Student: The target is the quinol monooxygenase YgiN from Eubacteriales: MIIDLIKFTAKTDCIDSAIRAMKTQTAQNRRDEGCLMSHVFQSGRNPAELYMLLGWENREALEKHLAAPHDAEFRADMDDKIAGPPEFFDWTQLV

The starting nanobody, numbered sequentially along its chain, is: EVQLVESGGGLVQAGGSLRLSCAASGSTDGTLVSGWYRQAPGKQRVVVASIVVSGISGYSNSVKGRFTISRDNAKNTVYLQMNSLKPEDTAVYYCWLLKEGWETYWGQGTQVTVSS

Here is the predicted structure of the unmutated complex.
Amino acid sequence: MIIDLIKFTAKTDCIDSAIRAMKTQTAQNRRDEGCLMSHVFQSGRNPAELYMLLGWENREALEKHLAAPHDAEFRADMDDKIAGPPEFFDWTQLV
Amino acid sequence: EVQLVESGGGLVQAGGSLRLSCAASGSTDGTLVSGWYRQAPGKQRVVVASIVVSGISGYSNSVKGRFTISRDNAKNTVYLQMNSLKPEDTAVYYCWLLKEGWETYWGQGTQVTVSS
């Protein structure tokens, strides 16, 4: 399983709209072939800090997601809602 | 820095075909996905098609079956073959490229006009 964790820091006045965009993307991700998990989290200590956790069966599933129209739409929708570039975490599942 | 140069736009009658090209130059290492957006007059820019470096591609429902996206990795060029064109396809078409780390680049746009 390929694990992607992405941290988005929303602009203060865009927190709710960023959450809505991420919820929409989560629903669409779960329909993608080979999506094993798609979840969105909000930091309890900083409400502007939002996380997306994705699990893909293999590289082909991840690449189909990257080419999907809804992923392009999500990136465009998020660009004006975030305070800076998202942070990407390269993770290996240990258990 | 990446530069994107679009070509192949023009005026065509409904039912006709056009082929758009997008040549990428500069530091293209780390490219994840390239694609095409379009913007009709008075409307928001919307996705048309996307392709990853492996050749896996995706299409919006409005163009699926009529448009084909492809890439030539040796030339760093992405193509959009547009068949069975309709007046609704009239728009400025923008090439787009995403690199690792959310680095996004846009072309200047090329006009496509489909007359009835």
């Amino acid at each position: 399983m390929i694990i992607d964790l992405i941290k988005f820091t929303a602009k203060t006045d865009c927190i709710d709209s960023a959450i809505r965009a991420m919820k929409t993307q989560t629903a669409q991700n779960r329909r993608d072939e080979g999506c094993l998990m798609s979840h969105v989290f909000q930091s309890g200590r900083n409400p502007a800090e939002l996380y997306m956790l994705l699990g893909w069966e293999n590289r082909e599933a991840l690449e189909k997601h990257l080419a999907a129209p809804h992923d392009a739409e999500f990136r465009a929708d998020m660009d004006d809602k975030i305070a800076g570039p998202p942070e990407f975490f390269d993770w290996t599942q240990l258990v | 820095e990446v530069q994107l140069v679009e070509s192949g736009g023009g005026l065509v009658q409904a039912g006709g075909s056009l082929r758009l090209s997008c040549a990428a130059s500069g530091s293209t290492d780390g490219t994840l996905v390239s694609g095409w957006y379009r913007q009709a007059p008075g409307k928001q820019r919307v996705v048309v098609a996307s392709i990853v470096v492996s050749g896996i591609s995706g299409y919006s429902n409005s163009v699926k079956g009529r448009f084909t996206i492809s890439r030539d990795n040796a030339k760093n060029t992405v193509y959009l073959q547009m068949n069975s064109l309709k007046p609704e396809d009239t728009a400025v078409y923008y090439c787009w490229l995403l690199k690792e780390g959310w680095e996004t680049y846009w072309g200047q746009g090329t006009q496509v006009t489909v007359s009835s």

Tutor: Every structure and outcome here is a computed prediction, with no measured affinity behind it.

Student: Which direction does predicted binding move with Ser54Ala+Gly101Lys?

Tutor: Sharply downward. In the binder's CDR2, Ser54 hydrogen-bonds to the target's Glu63, which alanine cannot do. In CDR3, lysine adds length and charge where Gly101 grazes the target's Phe88. The mutant has no reliable pose, and either mutation could be responsible.

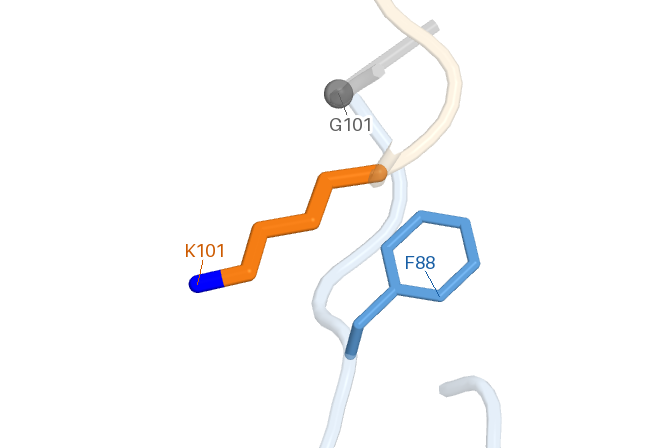
Gly101Lys beside the target's Phe88, with the old side chain gray, the new one orange and target residues blue. Throughout, dashed lines are the polar contacts of just the one model drawn; the text follows the consensus of the predictions, so the two can differ.

Student: Is Val52Trp+Gly58Ile a predicted improvement or a regression over the running best?

Tutor: A large regression, with no dependable placement. The binder's Val52 rests against the target's helical Glu63, Leu66 and Ala67, and Gly58 just reaches Ala67. Enlarging both CDR2 residues may overcrowd that surface.

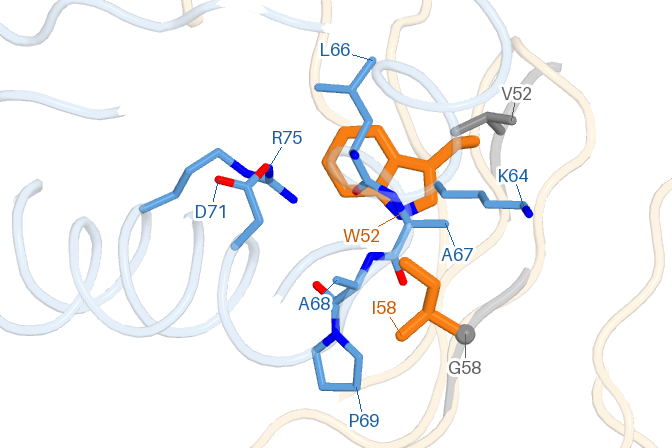
Val52Trp+Gly58Ile laid onto the earlier pose, near the target's Leu66, Ala67 and Pro69.

Student: Is Val33Ala+Tyr59Ile bad news for binding?

Tutor: Yes, predicted binding suffers badly, and the pose becomes uncertain. The binder's Val33, in CDR1, only brushes the target's Leu66 and Arg75, while Tyr59, in CDR2, brushes Pro69. Such light contacts don't explain so large a drop.

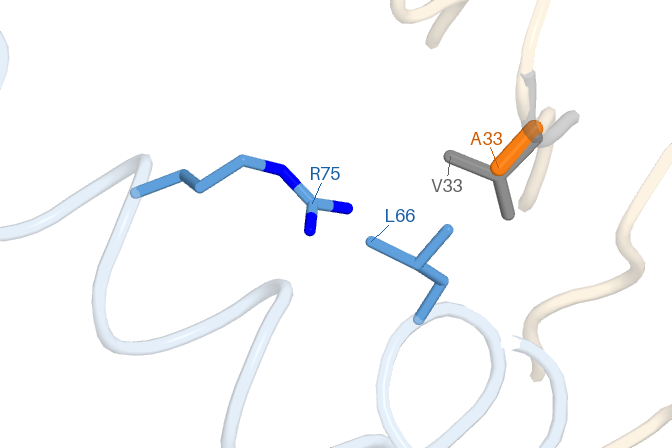
Val33Ala with the target's Leu66 and Arg75.

Student: Where does Ser54Val+Tyr59Ala take predicted binding?

Tutor: Far downward, without a trustworthy pose. Valine lacks the hydroxyl that bonds to the target's Glu63, and alanine removes the ring near its Pro69. The hydroxyl seems the more substantial loss, but this pair cannot establish that.

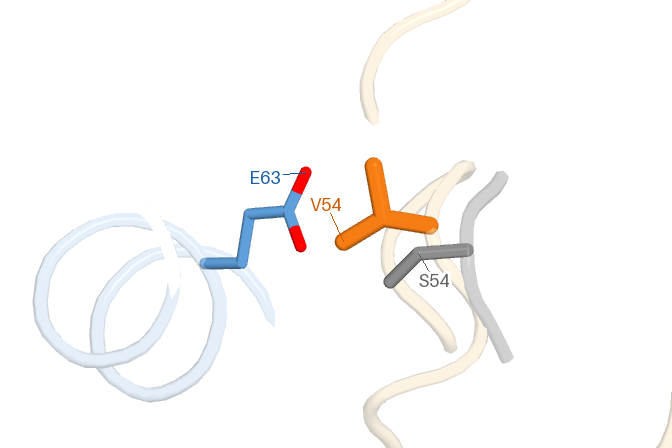
Ser54Val laid onto the earlier pose, beside the target's Glu63.

Student: Does Val52Lys+Tyr59Leu improve on the running best or regress?

Tutor: It regresses heavily in the prediction, and no convincing complex emerges. Lysine might seem a natural partner for the target's Glu63, but its long, charged chain may fit poorly beside Leu66 and Ala67. The mutation at 59 could also contribute.

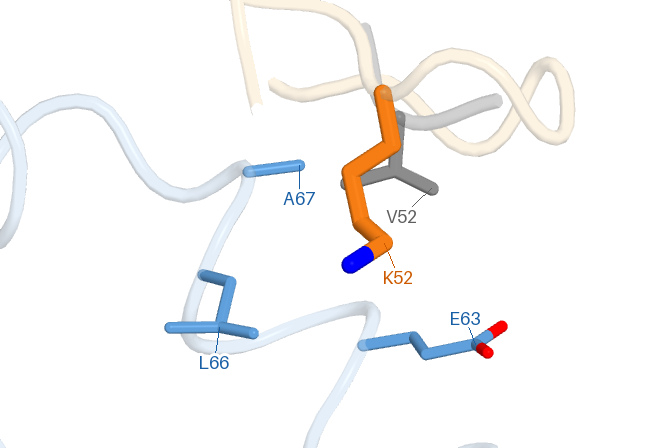
Val52Lys with the target's Glu63, Leu66 and Ala67.

Student: Should I expect bad news from Val33Ala+Trp96Tyr?

Tutor: Yes, modelled binding falls. In CDR3, Trp96 lies against the target's Arg75, whereas tyrosine meets Ala72 instead. Ala33 keeps only a faint touch on the target's Leu66. The binder's framework Val47 gains a backbone hydrogen bond with the target's Glu73, apparently too little to compensate.

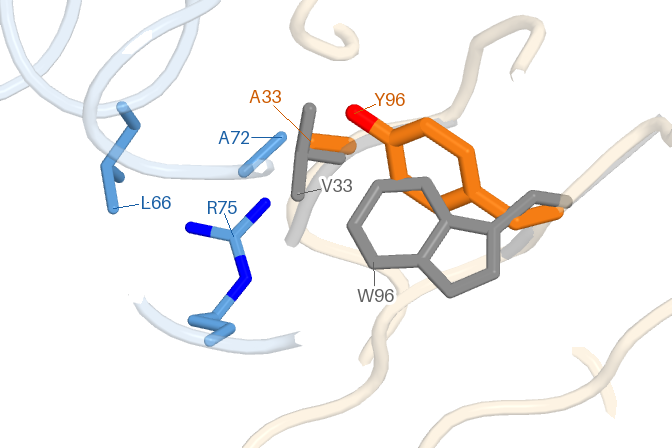
Trp96Tyr+Val33Ala with the target's Leu66, Ala72 and Arg75.

Student: Which way does binding go with Val33Ile+Leu98Phe?

Tutor: Downward, by prediction. Ile33 sits more firmly on the target's Leu66, Phe98 in CDR3 retains leucine's contact with Arg75, and the binder's Trp102 newly reaches the target's Ile82. These apparent gains leave the decline unexplained.

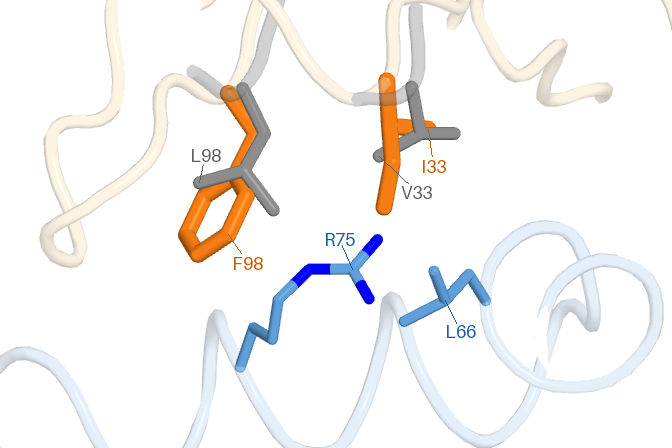
Val33Ile+Leu98Phe with the target's Leu66 and Arg75.

Student: Is Tyr59Ser an improvement or a regression?

Tutor: Neither; it is predicted to perform on par. Serine skims the target's Pro69 just as tyrosine does, suggesting the ring is dispensable. The binder's Val33 settles onto the target's Leu66, while Trp96 leaves Arg75. The starting design remains the running best.

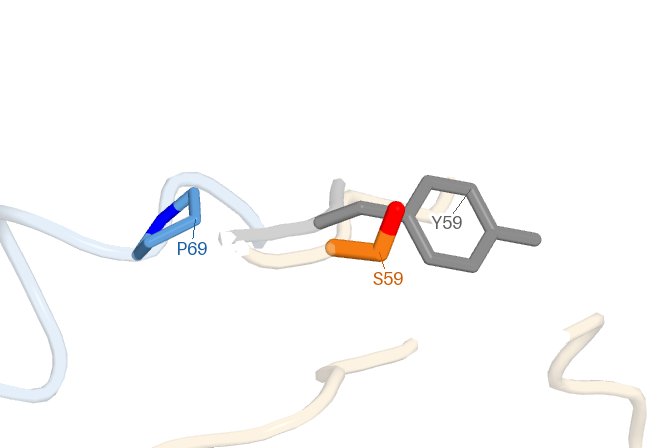
Tyr59Ser beside the target's Pro69.

Student: Does Ile56Tyr spell trouble for binding?

Tutor: Yes, predicted binding weakens. The binder's Ile56, in CDR2, leans on the target's Glu63 and Lys64. Tyrosine keeps both and adds packing and a hydrogen bond with Glu60. The contacts don't account for the loss, though an exposed hydrogen bond often earns little because water competes for it.

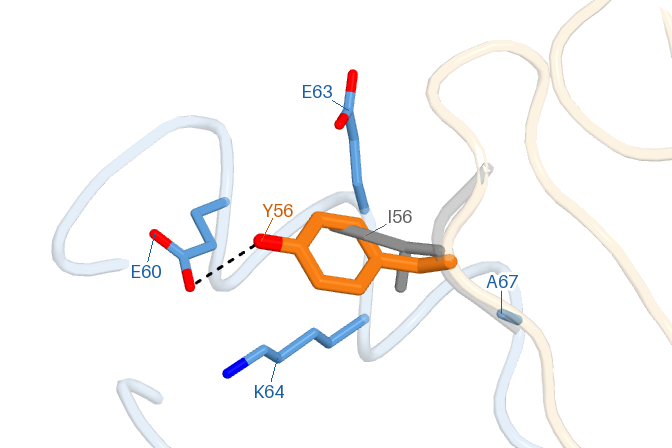
Ile56Tyr with the target's Glu60, Glu63 and Lys64.

Student: Which direction does binding move with Gly30Asn+Val52Thr?

Tutor: Upward in the prediction, making this the running best. Threonine is about valine's size but has a hydroxyl. It gives up packing on the target's Leu66 and Ala67, stays against Glu63 and hydrogen-bonds to it. That plausibly helps, although Asn30 in CDR1, which like glycine has no lasting target contact, could act indirectly.

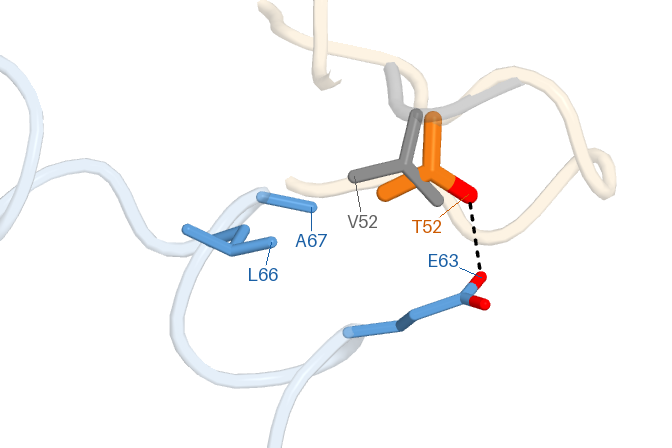
Val52Thr with the target's Glu63, Leu66 and Ala67.

Student: Against that running best, is Gly101Phe+Trp102Phe an improvement or a regression?

Tutor: A severe predicted regression, with no reliable pose. The binder's Trp102 nestles among the target's Phe8, Phe74, Arg75, Met78, Pro86 and Phe88, and hydrogen-bonds to Asp79. Phenylalanine is smaller and lacks the ring NH, so it may fill that pocket poorly. The bulk added at 101 may also interfere.

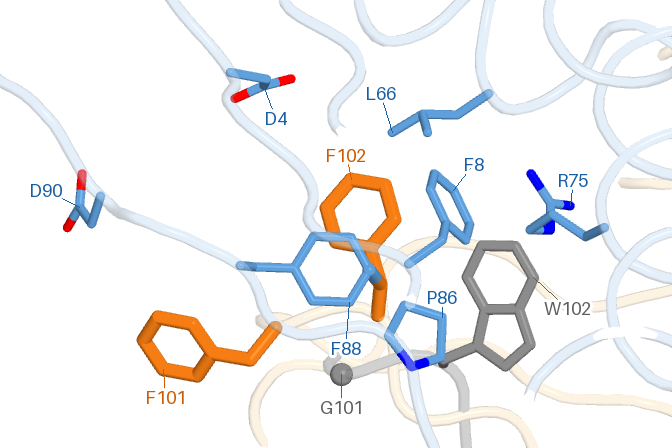
Trp102Phe+Gly101Phe with the target's Phe8, Arg75, Pro86 and Phe88.

Student: Is Ser54Ala on its own bad news?

Tutor: Yes, computed binding drops. The hydrogen bond to the target's Glu63 gives way to a glancing contact. With nothing else mutated, this is good evidence that the binder's hydroxyl matters here.

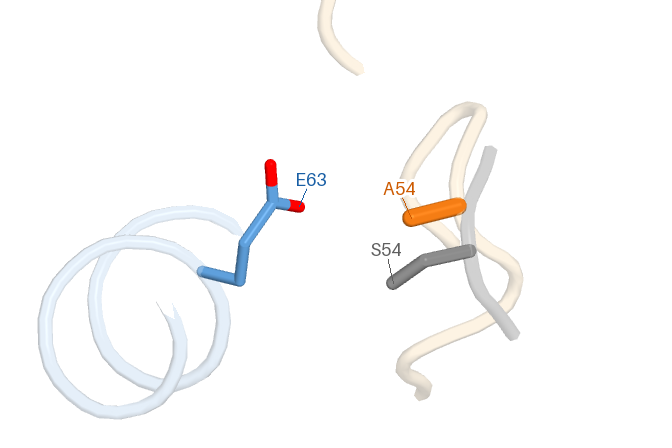
Ser54Ala beside the target's Glu63.

Student: Up or down with Val33Ala+Tyr59Trp?

Tutor: Steeply down in the prediction, and the placement is unresolved. Alanine shortens a side chain that lightly meets the target's Leu66, Ala67 and Arg75, while tryptophan adds bulk near Pro69. Every mutant with Ala33 so far fares worse, though always alongside another mutation.

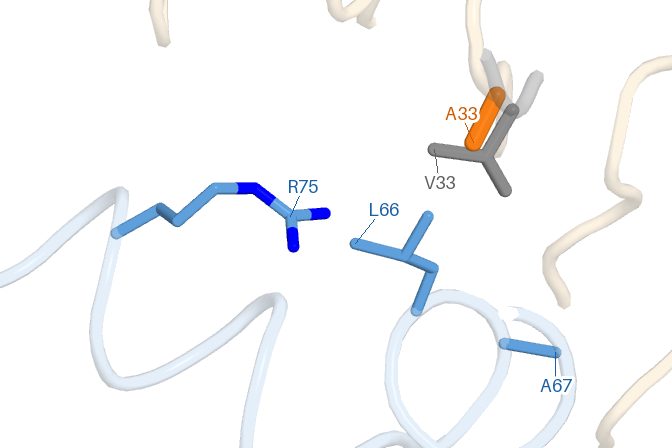
Val33Ala with the target's Leu66, Ala67 and Arg75.

Student: How does Val33Leu+Gly101Ala compare with the running best?

Tutor: It is a predicted improvement and is carried forward. Leucine reaches farther than valine and sits snugly on the target's nonpolar Leu66 and Ala67. Ala101 lightly touches the target's Pro85 and Pro86 as well as Phe88. Either could supply the gain.

It comes despite losing the binder's Tyr37 hydrogen bond to the target's Ala72 backbone, Val47's contact with Glu73, and Trp102's hydrogen bond to Asp79, so these appear expendable.

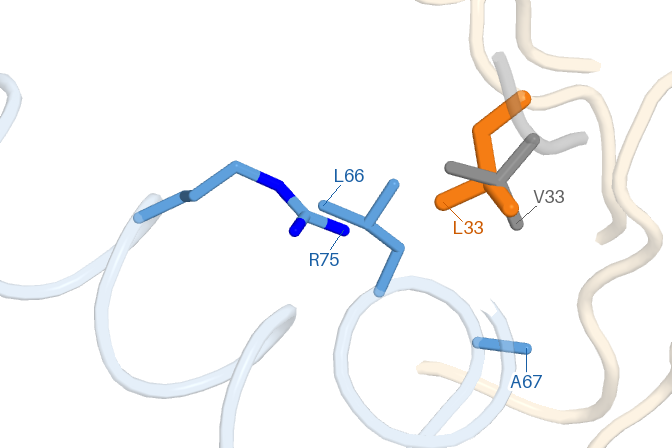
Val33Leu with the target's Leu66, Ala67 and Arg75.

Student: Is Trp96Asn bad news for binding?

Tutor: No, good news: predicted binding rises, and this becomes the running best. The binder's Trp96 lies on the target's Arg75, while asparagine makes no persistent target contact. The contacts don't explain the gain. Perhaps removing a bulky ring lets neighbouring residues settle better.

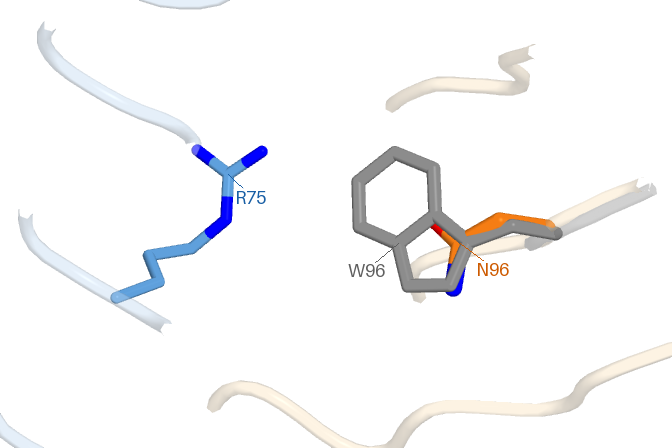
Trp96Asn near the target's Arg75.

Student: Which direction does binding move with Ser50Asn?

Tutor: Nowhere; the prediction stays about flat. Both side chains rest on the target's Ala67 from CDR2, and the amide finds no new hydrogen bond to the target. The running best keeps Ser50.

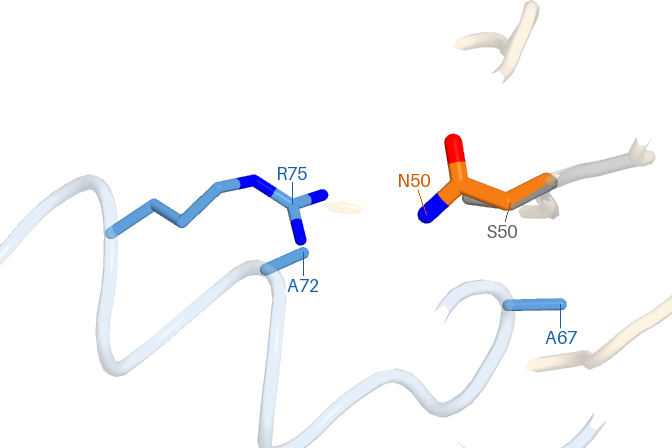
Ser50Asn with the target's Ala67, Ala72 and Arg75.

Student: Is Leu33Phe+Ser54Asn an improvement or a regression?

Tutor: A large predicted regression, leaving no credible pose. A rigid ring may not fit where leucine meets the target's Leu66 and Ala67, and asparagine may not reproduce serine's bonding geometry with Glu63. Their effects cannot be separated.

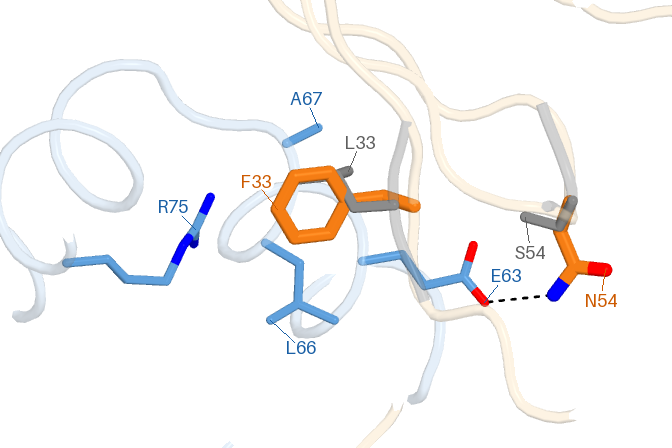
Leu33Phe+Ser54Asn with the target's Glu63, Leu66 and Ala67.

Student: Does Thr52His+Ala101Ile hurt binding?

Tutor: Yes, predicted binding suffers greatly. His52 lies against the target's Glu63 and Leu66 but loses threonine's hydrogen bond. Ile101, although larger than alanine, only skims the target's Pro85 and Phe88 and no longer reaches Pro86. Both positions may prefer small residues.

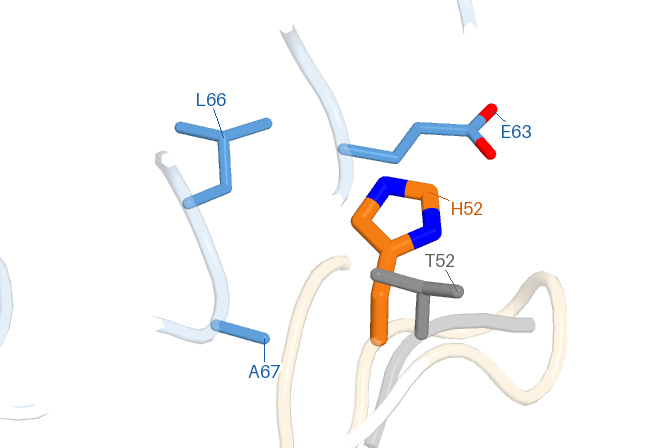
Thr52His with the target's Glu63, Leu66 and Ala67.

Student: Which way does Thr52Ile+Tyr59Arg move binding?

Tutor: Downward, as modelled. Ile52 restores valine-like packing on the target's Glu63, Leu66 and Ala67 but cannot hydrogen-bond to Glu63, and the binder's Leu33 loses its hold on Ala67. Arg59 merely grazes the target's Pro69. This fits a preference for a hydroxyl at 52, without isolating it.

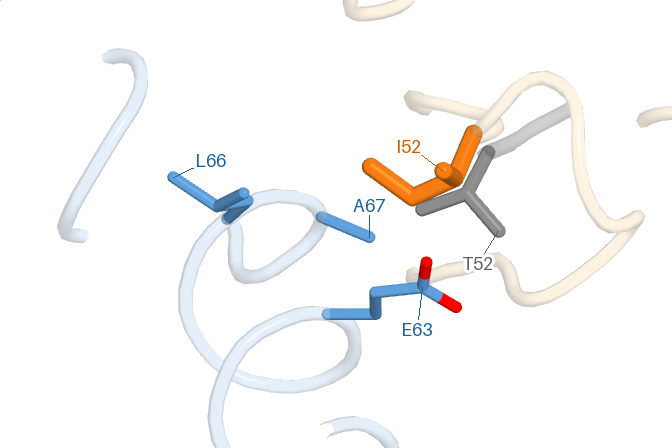
Thr52Ile with the target's Glu63, Leu66 and Ala67.

Student: Which design comes out best overall?

Tutor: The one carrying Gly30Asn+Val33Leu+Val52Thr+Trp96Asn+Gly101Ala. It is predicted to bind far better than the start, with a confidently modelled interface. Its sequence is: EVQLVESGGGLVQAGGSLRLSCAASGSTDNTLLSGWYRQAPGKQRVVVASITVSGISGYSNSVKGRFTISRDNAKNTVYLQMNSLKPEDTAVYYCNLLKEAWETYWGQGTQVTVSS

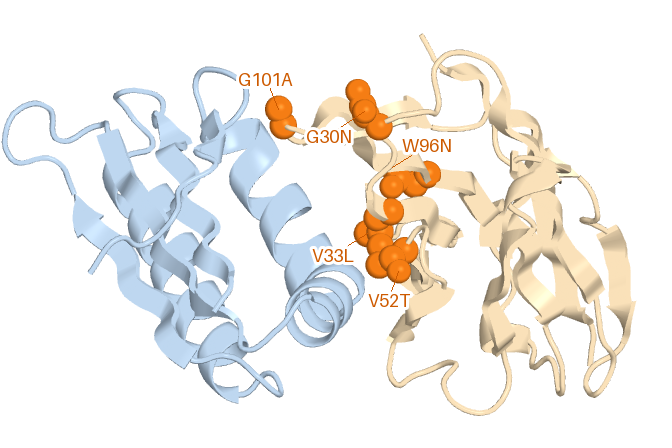
The final complex, with the target pale blue, the binder pale orange and side chains that differ from the start as orange spheres.

Student: What does this target want from a binder?

Tutor: The predictions favor a large aromatic anchor at binder position 102. Tryptophan there spans the target's strand residues Phe8 and Phe88, helical Phe74, Arg75 and Met78, and loop residues Ile82 and Pro86.

They also favor small hydroxyl side chains facing the target's Glu63: the binder's Thr52 and Ser54, with the evidence cleanest for Ser54. Medium aliphatic residues supply the surrounding packing, with the binder's Leu33 on the target's Leu66 and Ala67, Val47 on Pro69 and Ala72, Ile56 on Glu60, Glu63 and Lys64, and Leu98 on Arg75. Binder position 96 does better with asparagine than tryptophan, 50 accepts serine or asparagine, and 59 tolerates serine.

The predictions argue against removing the hydroxyl at 54 or putting tyrosine at 56. They also discourage large residues at 52 and 101, alanine or phenylalanine at 33, and shrinking Trp102, although those warnings all come from paired mutations. Extra contacts alone do not reliably improve predicted binding here.